The target is ATP-binding protein, and its sequence, which may be one domain of the whole, is: MESEVGALSLRAMGWARSFSVHRGAREARRWSLEHLDALKWTAQAPDTVHSILLTVSELVTNAHVHAGSTAQLVLTWDGRCLHVSVADSDPFLPAPGEAGTGATSGRGLAIVDALADDWDAHAFHGGKTITACFHPTDGPSPHITHGSGGWREPGR
The binder is a nanobody, numbered sequentially along the chain, and it starts as: QVQLQESGGGLVQAGGSLRLSCAASGTDLSSSLTGWYRQAPGKEREFVAAIGSKGKKIYADSVKGRFTISRDNAKNTVYLQMNSLKPEDTAVYYCAVEDVDLEPVTVRTYWGQGTQVTVSS

The predicted pose of the binder on its target:
Amino acid sequence: MESEVGALSLRAMGWARSFSVHRGAREARRWSLEHLDALKWTAQAPDTVHSILLTVSELVTNAHVHAGSTAQLVLTWDGRCLHVSVADSDPFLPAPGEAGTGATSGRGLAIVDALADDWDAHAFHGGKTITACFHPTDGPSPHITHGSGGWREPGR
Amino acid sequence: QVQLQESGGGLVQAGGSLRLSCAASGTDLSSSLTGWYRQAPGKEREFVAAIGSKGKKIYADSVKGRFTISRDNAKNTVYLQMNSLKPEDTAVYYCAVEDVDLEPVTVRTYWGQGTQVTVSS
Repeated sequence: MESEVGALSLRAMGWARSFSVHRGAREARRWSLEHLDALKWTAQAPDTVHSILLTVSELVTNAHVHAGSTAQLVLTWDGRCLHVSVADSDPFLPAPGEAGTGATSGRGLAIVDALADDWDAHAFHGGKTITACFHPTDGPSPHITHGSGGWREPGR
Repeated sequence: QVQLQESGGGLVQAGGSLRLSCAASGTDLSSSLTGWYRQAPGKEREFVAAIGSKGKKIYADSVKGRFTISRDNAKNTVYLQMNSLKPEDTAVYYCAVEDVDLEPVTVRTYWGQGTQVTVSS
């Protein structure tokens, strides 16, 4: 993927894995970081990588803790956005403003809403899917100034 | 060590305004998720507002249109401007920051000690 190639050839890269309640959100974050490192832009967007990992953590924890369910995690890069999708077996759709008692700290989906460029939730017969989208950088934002020095090599 | 210091609370009459500040050290608020929460006596802590690293702002329905969250990156400080205050806004207000360490990959939440806001009728 070079600069400004989206309109000429749009390709997607995707990774999918299920995380049972025994694996925990830590394993999902590590797995996610390994695949994010395969994308060329992530080394220069550390704040976006942090936001993606926080989102993975919250969505997988919600599936494990709230739904008692395996989290089916899909990461998709479509040339413009990194999509984080988590499916679980609880069809109840959360709302950010109602998270006072439903989320222990009142931050569940509010965290996703504050971090993602966009998100959506979709209930179906066997559960729900929450999908969040992350651009490498916001619109006409300045270039990233601190990420290259602060990152550690991801897990291997 | 991340430390958060809230300030700006106090006693105010209904319809009045206050501005809360959350000054941080040990973390860069421009790279993290910062939120305000409140806890009234006898009630559970509830979400008020948050600002993400990209500057997206989210509000609880009960405060939309009255409260504004903002961040001053030069001062490493997040603010909550509270207008048209009501007695039901009376609570201890807490600042919270969520951050990610990468070695190992760990999510951490830091809380301030809180600042009291009291709105009299």
Every structure and every change in binding described here is computed, not measured.

Does Ser31Asp do anything to binding at all? Not really; the swap is predicted to be neutral. Ser31 sits in CDR1, where it hydrogen-bonds to the target's Asp47. Aspartate stays against Asp47 but brings a second negative charge to it. The modelled pose shifts in response: the binder's Phe47 reaches the target's Arg107 and its Ile58 reaches Ala110, while its Thr109 loses a hydrogen bond to Arg107. Perhaps the new contacts offset the repulsion between the two acids. The parent sequence stays as it was.

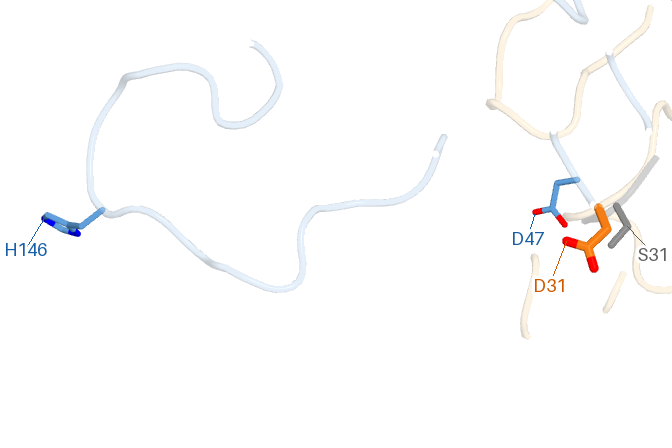
Ser31Asp beside the target's Asp47 and His146, with the old side chain in gray, the new one in orange and the target's residues in blue. Here and below, any dashes link polar atoms that lie close in one sampled model; the text goes by what most predictions agree on, which may be fewer bonds.

If we introduced Leu33Glu, Gly52Asp and Lys54Arg together, should we expect the binder to improve? No, expect a large decline, according to the prediction. In the parent sequence, Leu33 of CDR1 rests against the target's Ile111 and Leu115. In CDR2, Gly52 only grazes Ala114, while Lys54 forms a salt bridge with Asp117 and hydrogen-bonds to the backbone of His135. The model finds no reliable placement for the triple mutant, so its new contacts can't be read. Glutamate would put a charge where an oily side chain sat, which may hurt, but three swaps arrived at once and none can be singled out. The parent sequence is kept.

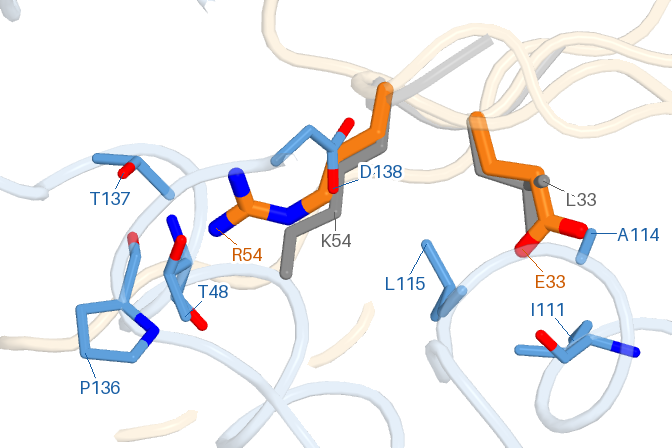
Lys54Arg and Leu33Glu, laid onto the earlier design's pose, near the target's Thr48, Ile111, Ala114, Leu115, Pro136, Thr137 and Asp138.

True or false: compared with the parent sequence, Gly52Met, Ile58Asp and Thr106Trp together change binding to the target very little. False; binding is predicted to deteriorate badly. Gly52 is the CDR2 residue that skims Ala114. Ile58, also in CDR2, lies against the target's Asp113 and Ala114, and Thr106 in CDR3 makes light contact with Arg29. Again the mutant has no dependable pose. One plausible problem is that aspartate at 58 would set a negative charge beside Asp113, though the two bulky swaps could be equally to blame. None of the three is carried forward.

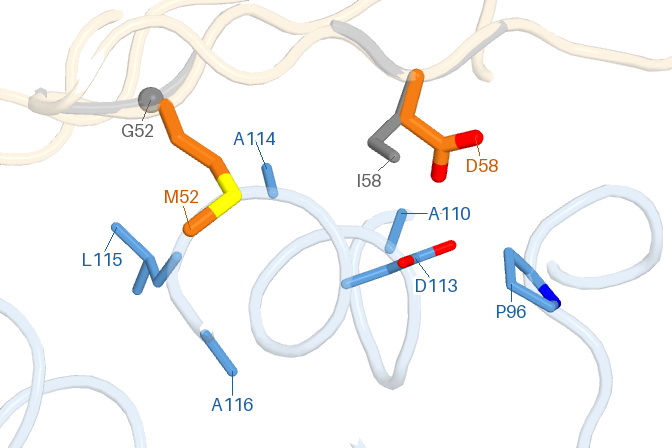
Gly52Met and Ile58Asp, laid onto the earlier design's pose, near the target's Pro96, Ala110, Asp113, Ala114, Leu115 and Ala116.

Would Leu102Tyr be considered an affinity-maturing change? No, affinity is predicted to stay flat. Leu102, in CDR3, lightly touches three target residues: Leu33, His50 and Leu53. Tyrosine settles more firmly against Leu33 and Leu53. Nearby, the binder's Asp99 gains a hydrogen bond to His50, and so does the backbone of its Val100. That looks like a richer interface, yet no gain is predicted, and the contacts don't say why. The parent sequence keeps its leucine.

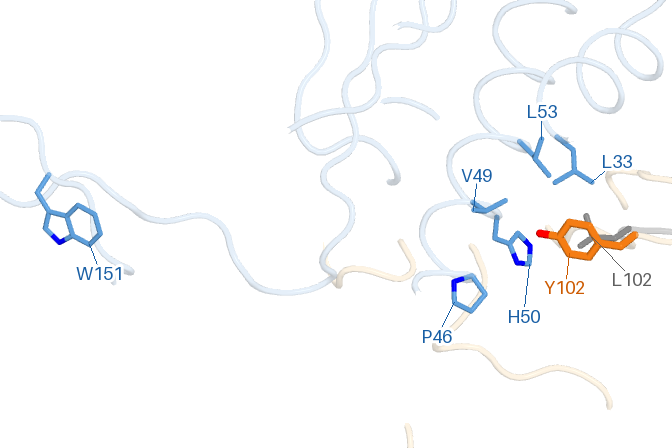
Leu102Tyr near the target's Leu33, Pro46, Val49, His50, Leu53 and Trp151.

Is the combination of Leu33Gly, Lys54Tyr and Val105Pro tolerated without loss of affinity? No, a large loss is predicted. Leu33 gives up its side chain, and with it the means to cover Ile111 and Leu115. Lys54 gives up the charge that pairs with Asp117. Val105, in CDR3, normally nestles against the target's Arg29 and Leu33. The mutant can't be placed with any certainty, so we can't see what replaces these contacts. Losing oily surface and a positive charge together may explain the drop, but the shares can't be separated. The parent sequence is unchanged.

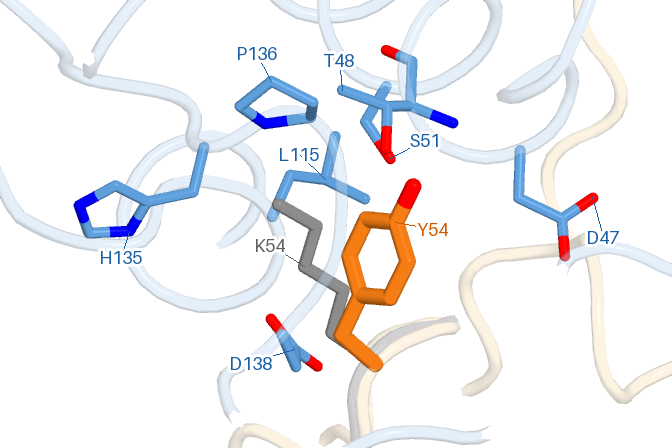
Lys54Tyr, laid onto the earlier design's pose, near the target's Asp47, Thr48, Ser51, Leu115, His135, Pro136 and Asp138.

Does the Lys54Ala mutant bind the target more tightly than the parent sequence does? No, it is predicted to bind less tightly. This time the CDR2 lysine is tested alone. Its side chain serves the target twice, through the salt bridge with Asp117 and the hydrogen bond to the backbone of His135. Alanine's small, uncharged side chain can do neither, which is the likely reason for the decline. The mutant's own pose is too uncertain to show what else moves. Lysine stays.

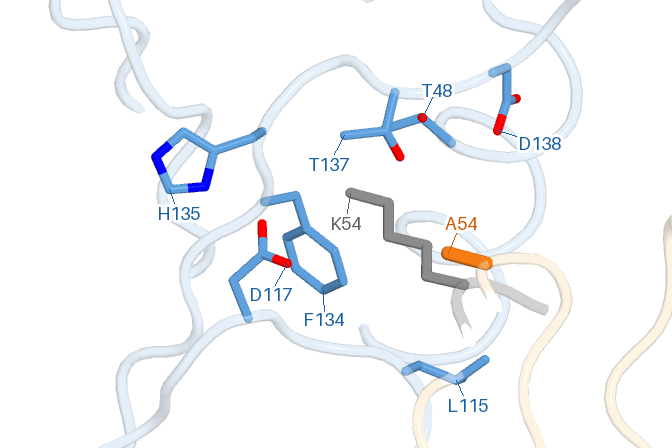
Lys54Ala near the target's Thr48, Leu115, Asp117, Phe134, His135, Thr137 and Asp138.

Does Lys54His do anything to binding at all? Not really; it is predicted to be neutral. Histidine loses both of lysine's contacts but finds others, hydrogen-bonding to the backbone of the target's Ala114 and Leu115 and lying against Leu115. The pose shifts too. The binder's Tyr37 trades its packing against Arg107 for a hydrogen bond to it, Phe47 moves from Ala110 to Arg107, Ile58 gains Ile111, and Glu98 no longer crowds the target's Glu58. A polar side chain that can still hydrogen-bond may be enough to make up for the lost salt bridge. The parent sequence keeps lysine all the same.

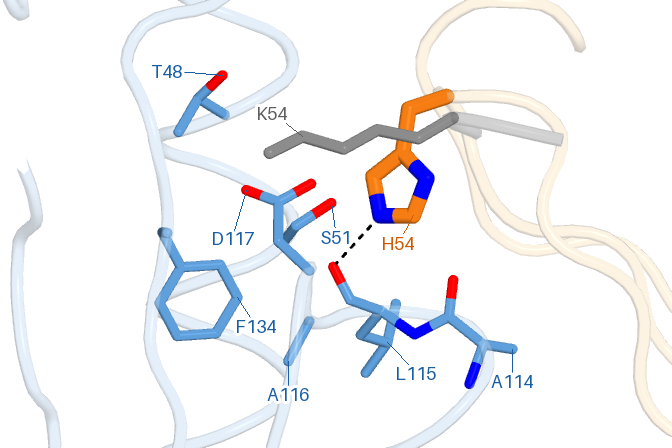
Lys54His near the target's Thr48, Ser51, Ala114, Leu115, Ala116, Asp117 and Phe134.

If we introduced Ser31Glu, Gly52Asp and Thr106Ile together, should we expect the binder to improve? No, expect a large predicted decline. Ser31 holds its hydrogen bond to Asp47, Gly52 brushes Ala114, and Thr106 touches Arg29 lightly. The model can't settle where this mutant sits. Glutamate, like the aspartate tried earlier at 31, would bring a negative charge towards Asp47, and a second new acid at 52 may compound the problem. Still, aspartate alone at 31 was neutral, so the cause remains open. Nothing is carried forward.

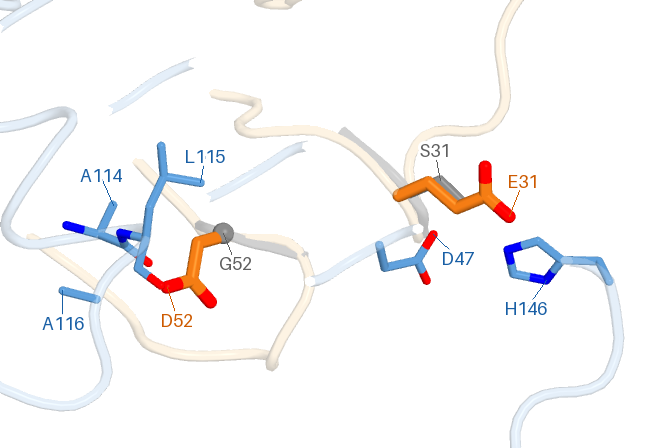
Ser31Glu and Gly52Asp, laid onto the earlier design's pose, near the target's Asp47, Ala114, Leu115, Ala116 and His146.

True or false: compared with the parent sequence, Val105Ile changes binding to the target very little. True, as far as the prediction goes. This CDR3 valine sits against the target's Arg29 and Leu33. The slightly larger isoleucine keeps both and adds Arg30. Elsewhere, the binder's Ile58 gains contact with Ala110, while its Thr109 loses the hydrogen bond to Arg107. The extra oily contact and the lost polar one may roughly cancel. Valine remains in the parent sequence.

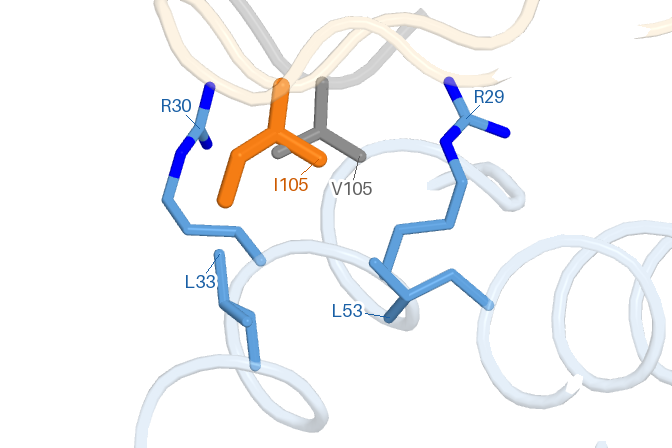
Val105Ile near the target's Arg29, Arg30, Leu33 and Leu53.

Would Lys54Phe, Val100Leu and Thr109Glu together be considered an affinity-maturing change? No, they are predicted to erode affinity severely. Lys54 has its salt bridge and hydrogen bond to lose. Val100, in CDR3, lies among the target's His50, Leu53 and Leu54, and Thr109, at the far end of the same loop, hydrogen-bonds to Arg107. No trustworthy pose emerges for the mutant. Phenylalanine can't replace lysine's charge beside Asp117, which probably costs something, but the other two swaps may matter as well. The parent sequence holds.

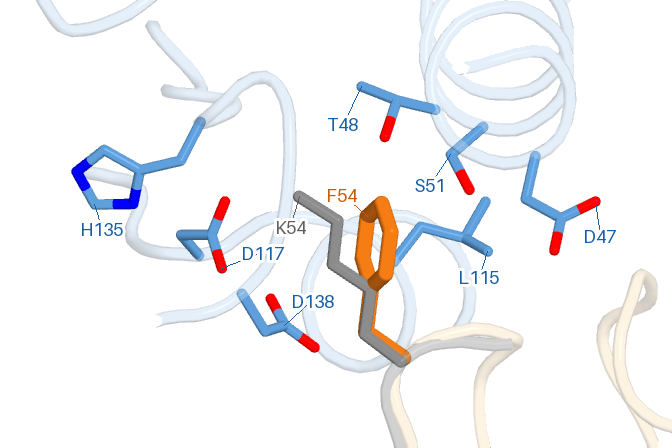
Lys54Phe, laid onto the earlier design's pose, near the target's Asp47, Thr48, Ser51, Leu115, Asp117, His135 and Asp138.

Is Leu33Val tolerated without loss of affinity? Yes, and affinity is even predicted to improve, by a large margin. Valine is smaller than leucine but just as oily, and it rests against the same two target residues, Ile111 and Leu115. Around it, the binder's Glu98 gains contact with Ile111 and its Trp111 with Arg107. These are modest changes for so large a predicted gain, and the contacts don't fully account for it. Leu33Val is carried forward, so the parent sequence now has Val33.

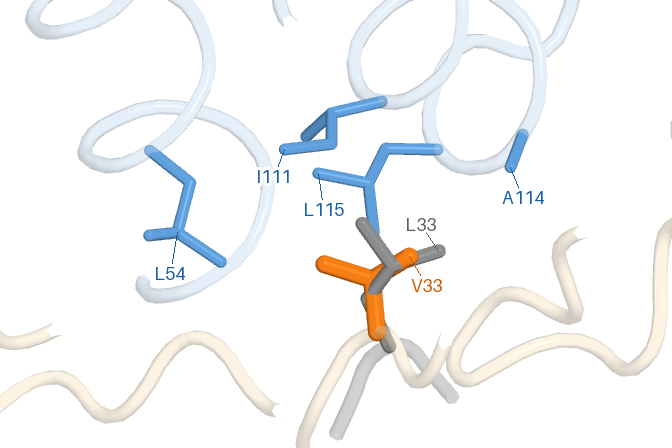
Leu33Val near the target's Leu54, Ile111, Ala114 and Leu115.

Does the Gly52Arg mutant bind the target more tightly than the parent sequence does? No, it is predicted to bind far less tightly. Glycine at this CDR2 position has no side chain beyond a hydrogen and merely skims the target's Ala114 and Leu115. Arginine is long and charged, and the model can't place the resulting mutant reliably. The likeliest reason is size: a glycine this close to the target may leave little room for a large side chain. Here the swap stands alone, so the predicted loss belongs to it. Gly52 stays.

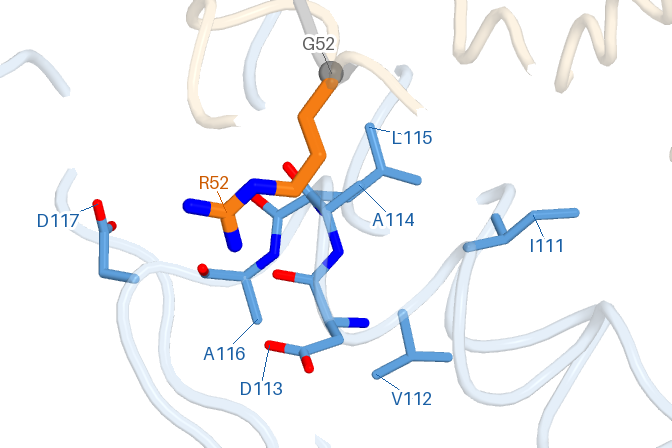
Gly52Arg, laid onto the earlier design's pose, near the target's Ile111, Val112, Asp113, Ala114, Leu115, Ala116 and Asp117.

Does Ile58Ser do anything to binding at all? Yes, it is predicted to strengthen it. Isoleucine in CDR2 leans on the target's Asp113 and Ala114. Serine keeps both contacts and adds a hydrogen bond to Asp113. There are costs elsewhere: the binder's Glu98 loses contact with Leu54 and Ile111, and its Thr109 loses packing against Arg107. A small polar side chain probably suits the neighbourhood of a charged aspartate better than a bulky oily one. Ile58Ser is carried forward, and the parent sequence now has Val33 and Ser58.

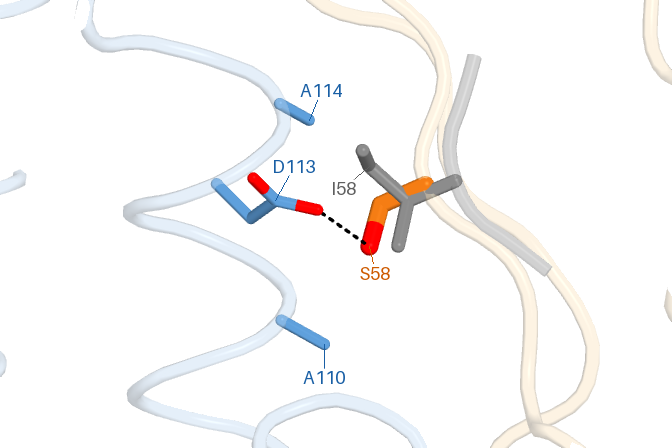
Ile58Ser near the target's Ala110, Asp113 and Ala114.

If we introduced Ser58Gly, should we expect the binder to improve? No, expect no meaningful change in predicted binding. Glycine drops the hydrogen bond to Asp113 and keeps only faint contact with Ala110, Asp113 and Ala114. The surroundings readjust: the binder's Tyr37 moves from Arg107 to Thr104, Phe47 gains Arg107, Ser53 exchanges its hydrogen bond to Ser51 for contact with Asp47, and Val33 lets go of Ile111. Since glycine does about as well as serine, small size may matter here as much as the hydrogen bond. Serine stays in the parent sequence.

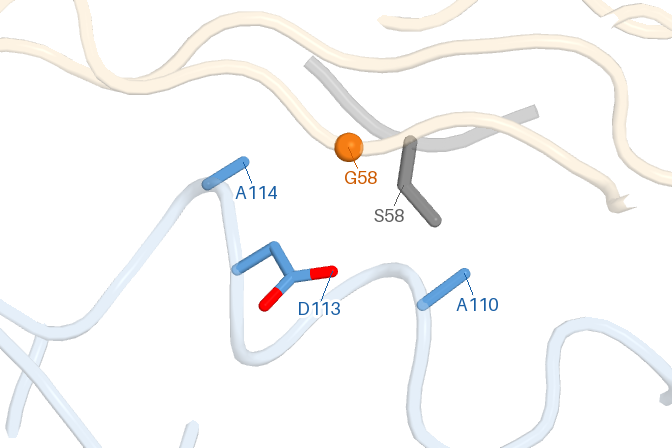
Ser58Gly near the target's Ala110, Asp113 and Ala114.

True or false: compared with the parent sequence, Ser58Lys, Val100His and Leu102Trp together change binding to the target very little. False; binding is predicted to deteriorate badly. Ser58 has its hydrogen bond to Asp113, Val100 sits against the target's Leu53 and Leu54, and Leu102 covers Leu33 and His50. Lysine's positive charge might look welcome beside Asp113, yet the mutant finds no convincing pose. Histidine is more polar than valine and may fit poorly against two leucines, but the three swaps can't be told apart. The parent sequence is retained.

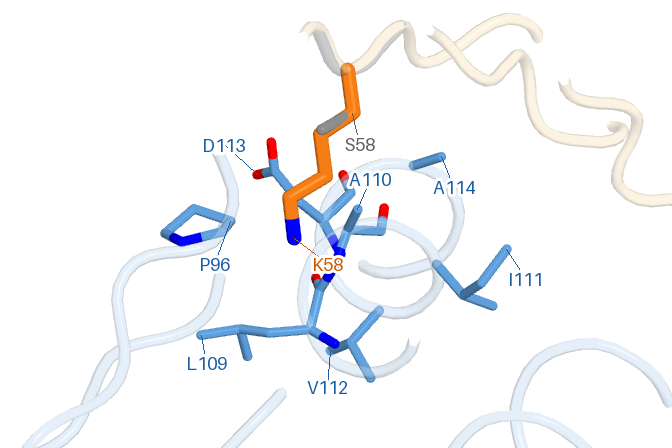
Ser58Lys, laid onto the earlier design's pose, near the target's Pro96, Leu109, Ala110, Ile111, Val112, Asp113 and Ala114.

Would Asp28Thr be considered an affinity-maturing change? No, affinity is predicted to stay flat. Asp28 lies in CDR1 but has no lasting contact with the target, and neither does the threonine that replaces it. Removing a negative charge here seems to matter little, probably because nothing on the target depends on it. The parent sequence keeps Asp28.

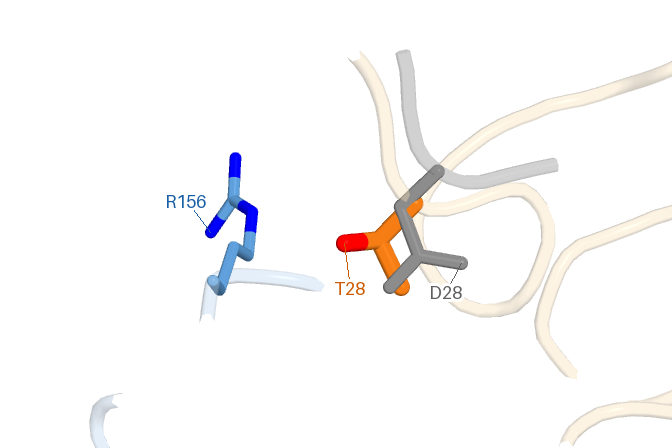
Asp28Thr, with the target's Arg156.

Is Val33Ile tolerated without loss of affinity? Yes, it is predicted to be tolerated with affinity unchanged. Isoleucine rests on Ile111 and Leu115, just as valine does, and the binder's Ser58 gains a hydrogen bond to the backbone of Ala110. Both side chains are oily, which is probably why either will do. Isoleucine is also as large as the original leucine, so size alone is unlikely to explain the earlier gain from valine. Val33 remains.

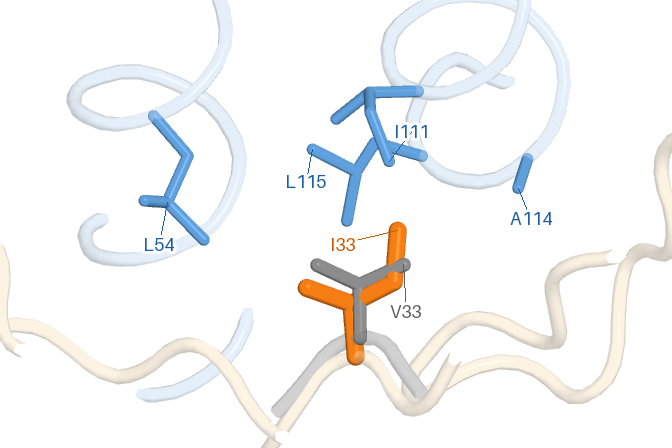
Val33Ile near the target's Leu54, Ile111, Ala114 and Leu115.

Does the mutant carrying Asp28Thr, Glu98Asp and Pro104Asp bind the target more tightly than the parent sequence does? Yes, it is predicted to bind more tightly. Glu98, in CDR3, has a salt bridge with the target's Arg107 but sits uncomfortably near Glu58, another acid. The shorter aspartate keeps the salt bridge and is no longer close to Glu58. Pro104 has no steady contact, whereas Asp104 makes a hydrogen bond to Arg26 through its backbone. Further along CDR3, the backbones of Val100 and Val105 gain hydrogen bonds to His50 and Arg29, and Leu102 reaches Val49; Val33 loses Ile111. Easing the repulsion at Glu58 may help, but the credit is shared, even though Asp28Thr did nothing noticeable alone. All three swaps are carried forward.

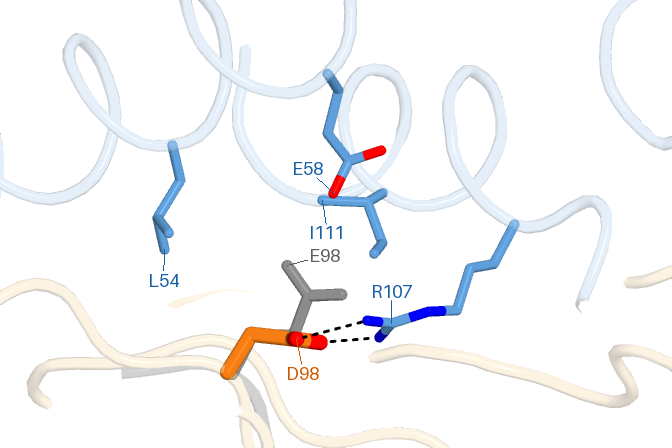
Glu98Asp near the target's Leu54, Glu58, Arg107 and Ile111.

That last mutant is the best design overall, with a large predicted improvement over the start. It carries Asp28Thr, Leu33Val, Ile58Ser, Glu98Asp and Pro104Asp: QVQLQESGGGLVQAGGSLRLSCAASGTTLSSSVTGWYRQAPGKEREFVAAIGSKGKKSYADSVKGRFTISRDNAKNTVYLQMNSLKPEDTAVYYCAVDDVDLEDVTVRTYWGQGTQVTVSS

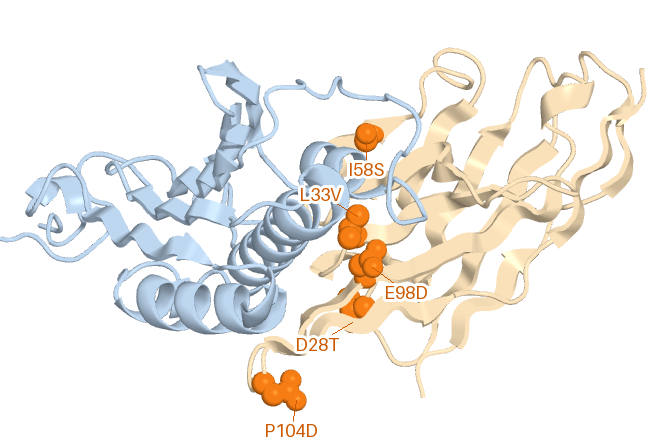
The whole final complex, with the target in pale blue, the binder in pale orange and the side chains that differ from the start shown as orange spheres.

So what does this target want from a binder? The predictions favor an oily side chain at 33, against Leu115 and sometimes Ile111; valine and isoleucine do equally well there, and valine clearly beats leucine. At 54 they favor lysine, which pairs with Asp117, or histidine, which finds other partners; alanine is too little. At 58 they favor something small, serine or glycine, beside Asp113. Position 52 is best left as glycine: arginine alone is predicted to be very costly, and every mutant with a larger residue there fared badly, though the others carried further swaps.

In CDR3, an acid at 98 pairs with Arg107, and aspartate may avoid the repulsion from Glu58 that glutamate risks. Oily residues at 100, 102 and 105 cover the patch around Leu33, His50, Leu53 and Leu54, and the modest changes Leu102Tyr and Val105Ile are neutral. Backbone hydrogen bonds from 100, 103, 104 and 105 add to the hold in the final model. Lys56, never varied, pairs with Asp113 throughout the design's starting and final interfaces.

What should we avoid? Chiefly bulk at 52 and the loss of polar contacts at 54. Extra acids near Asp47 and Asp113 are a reasonable worry rather than a settled rule, since aspartate at 31 was neutral alone and the acids at 33, 52 and 58 were only tried in company.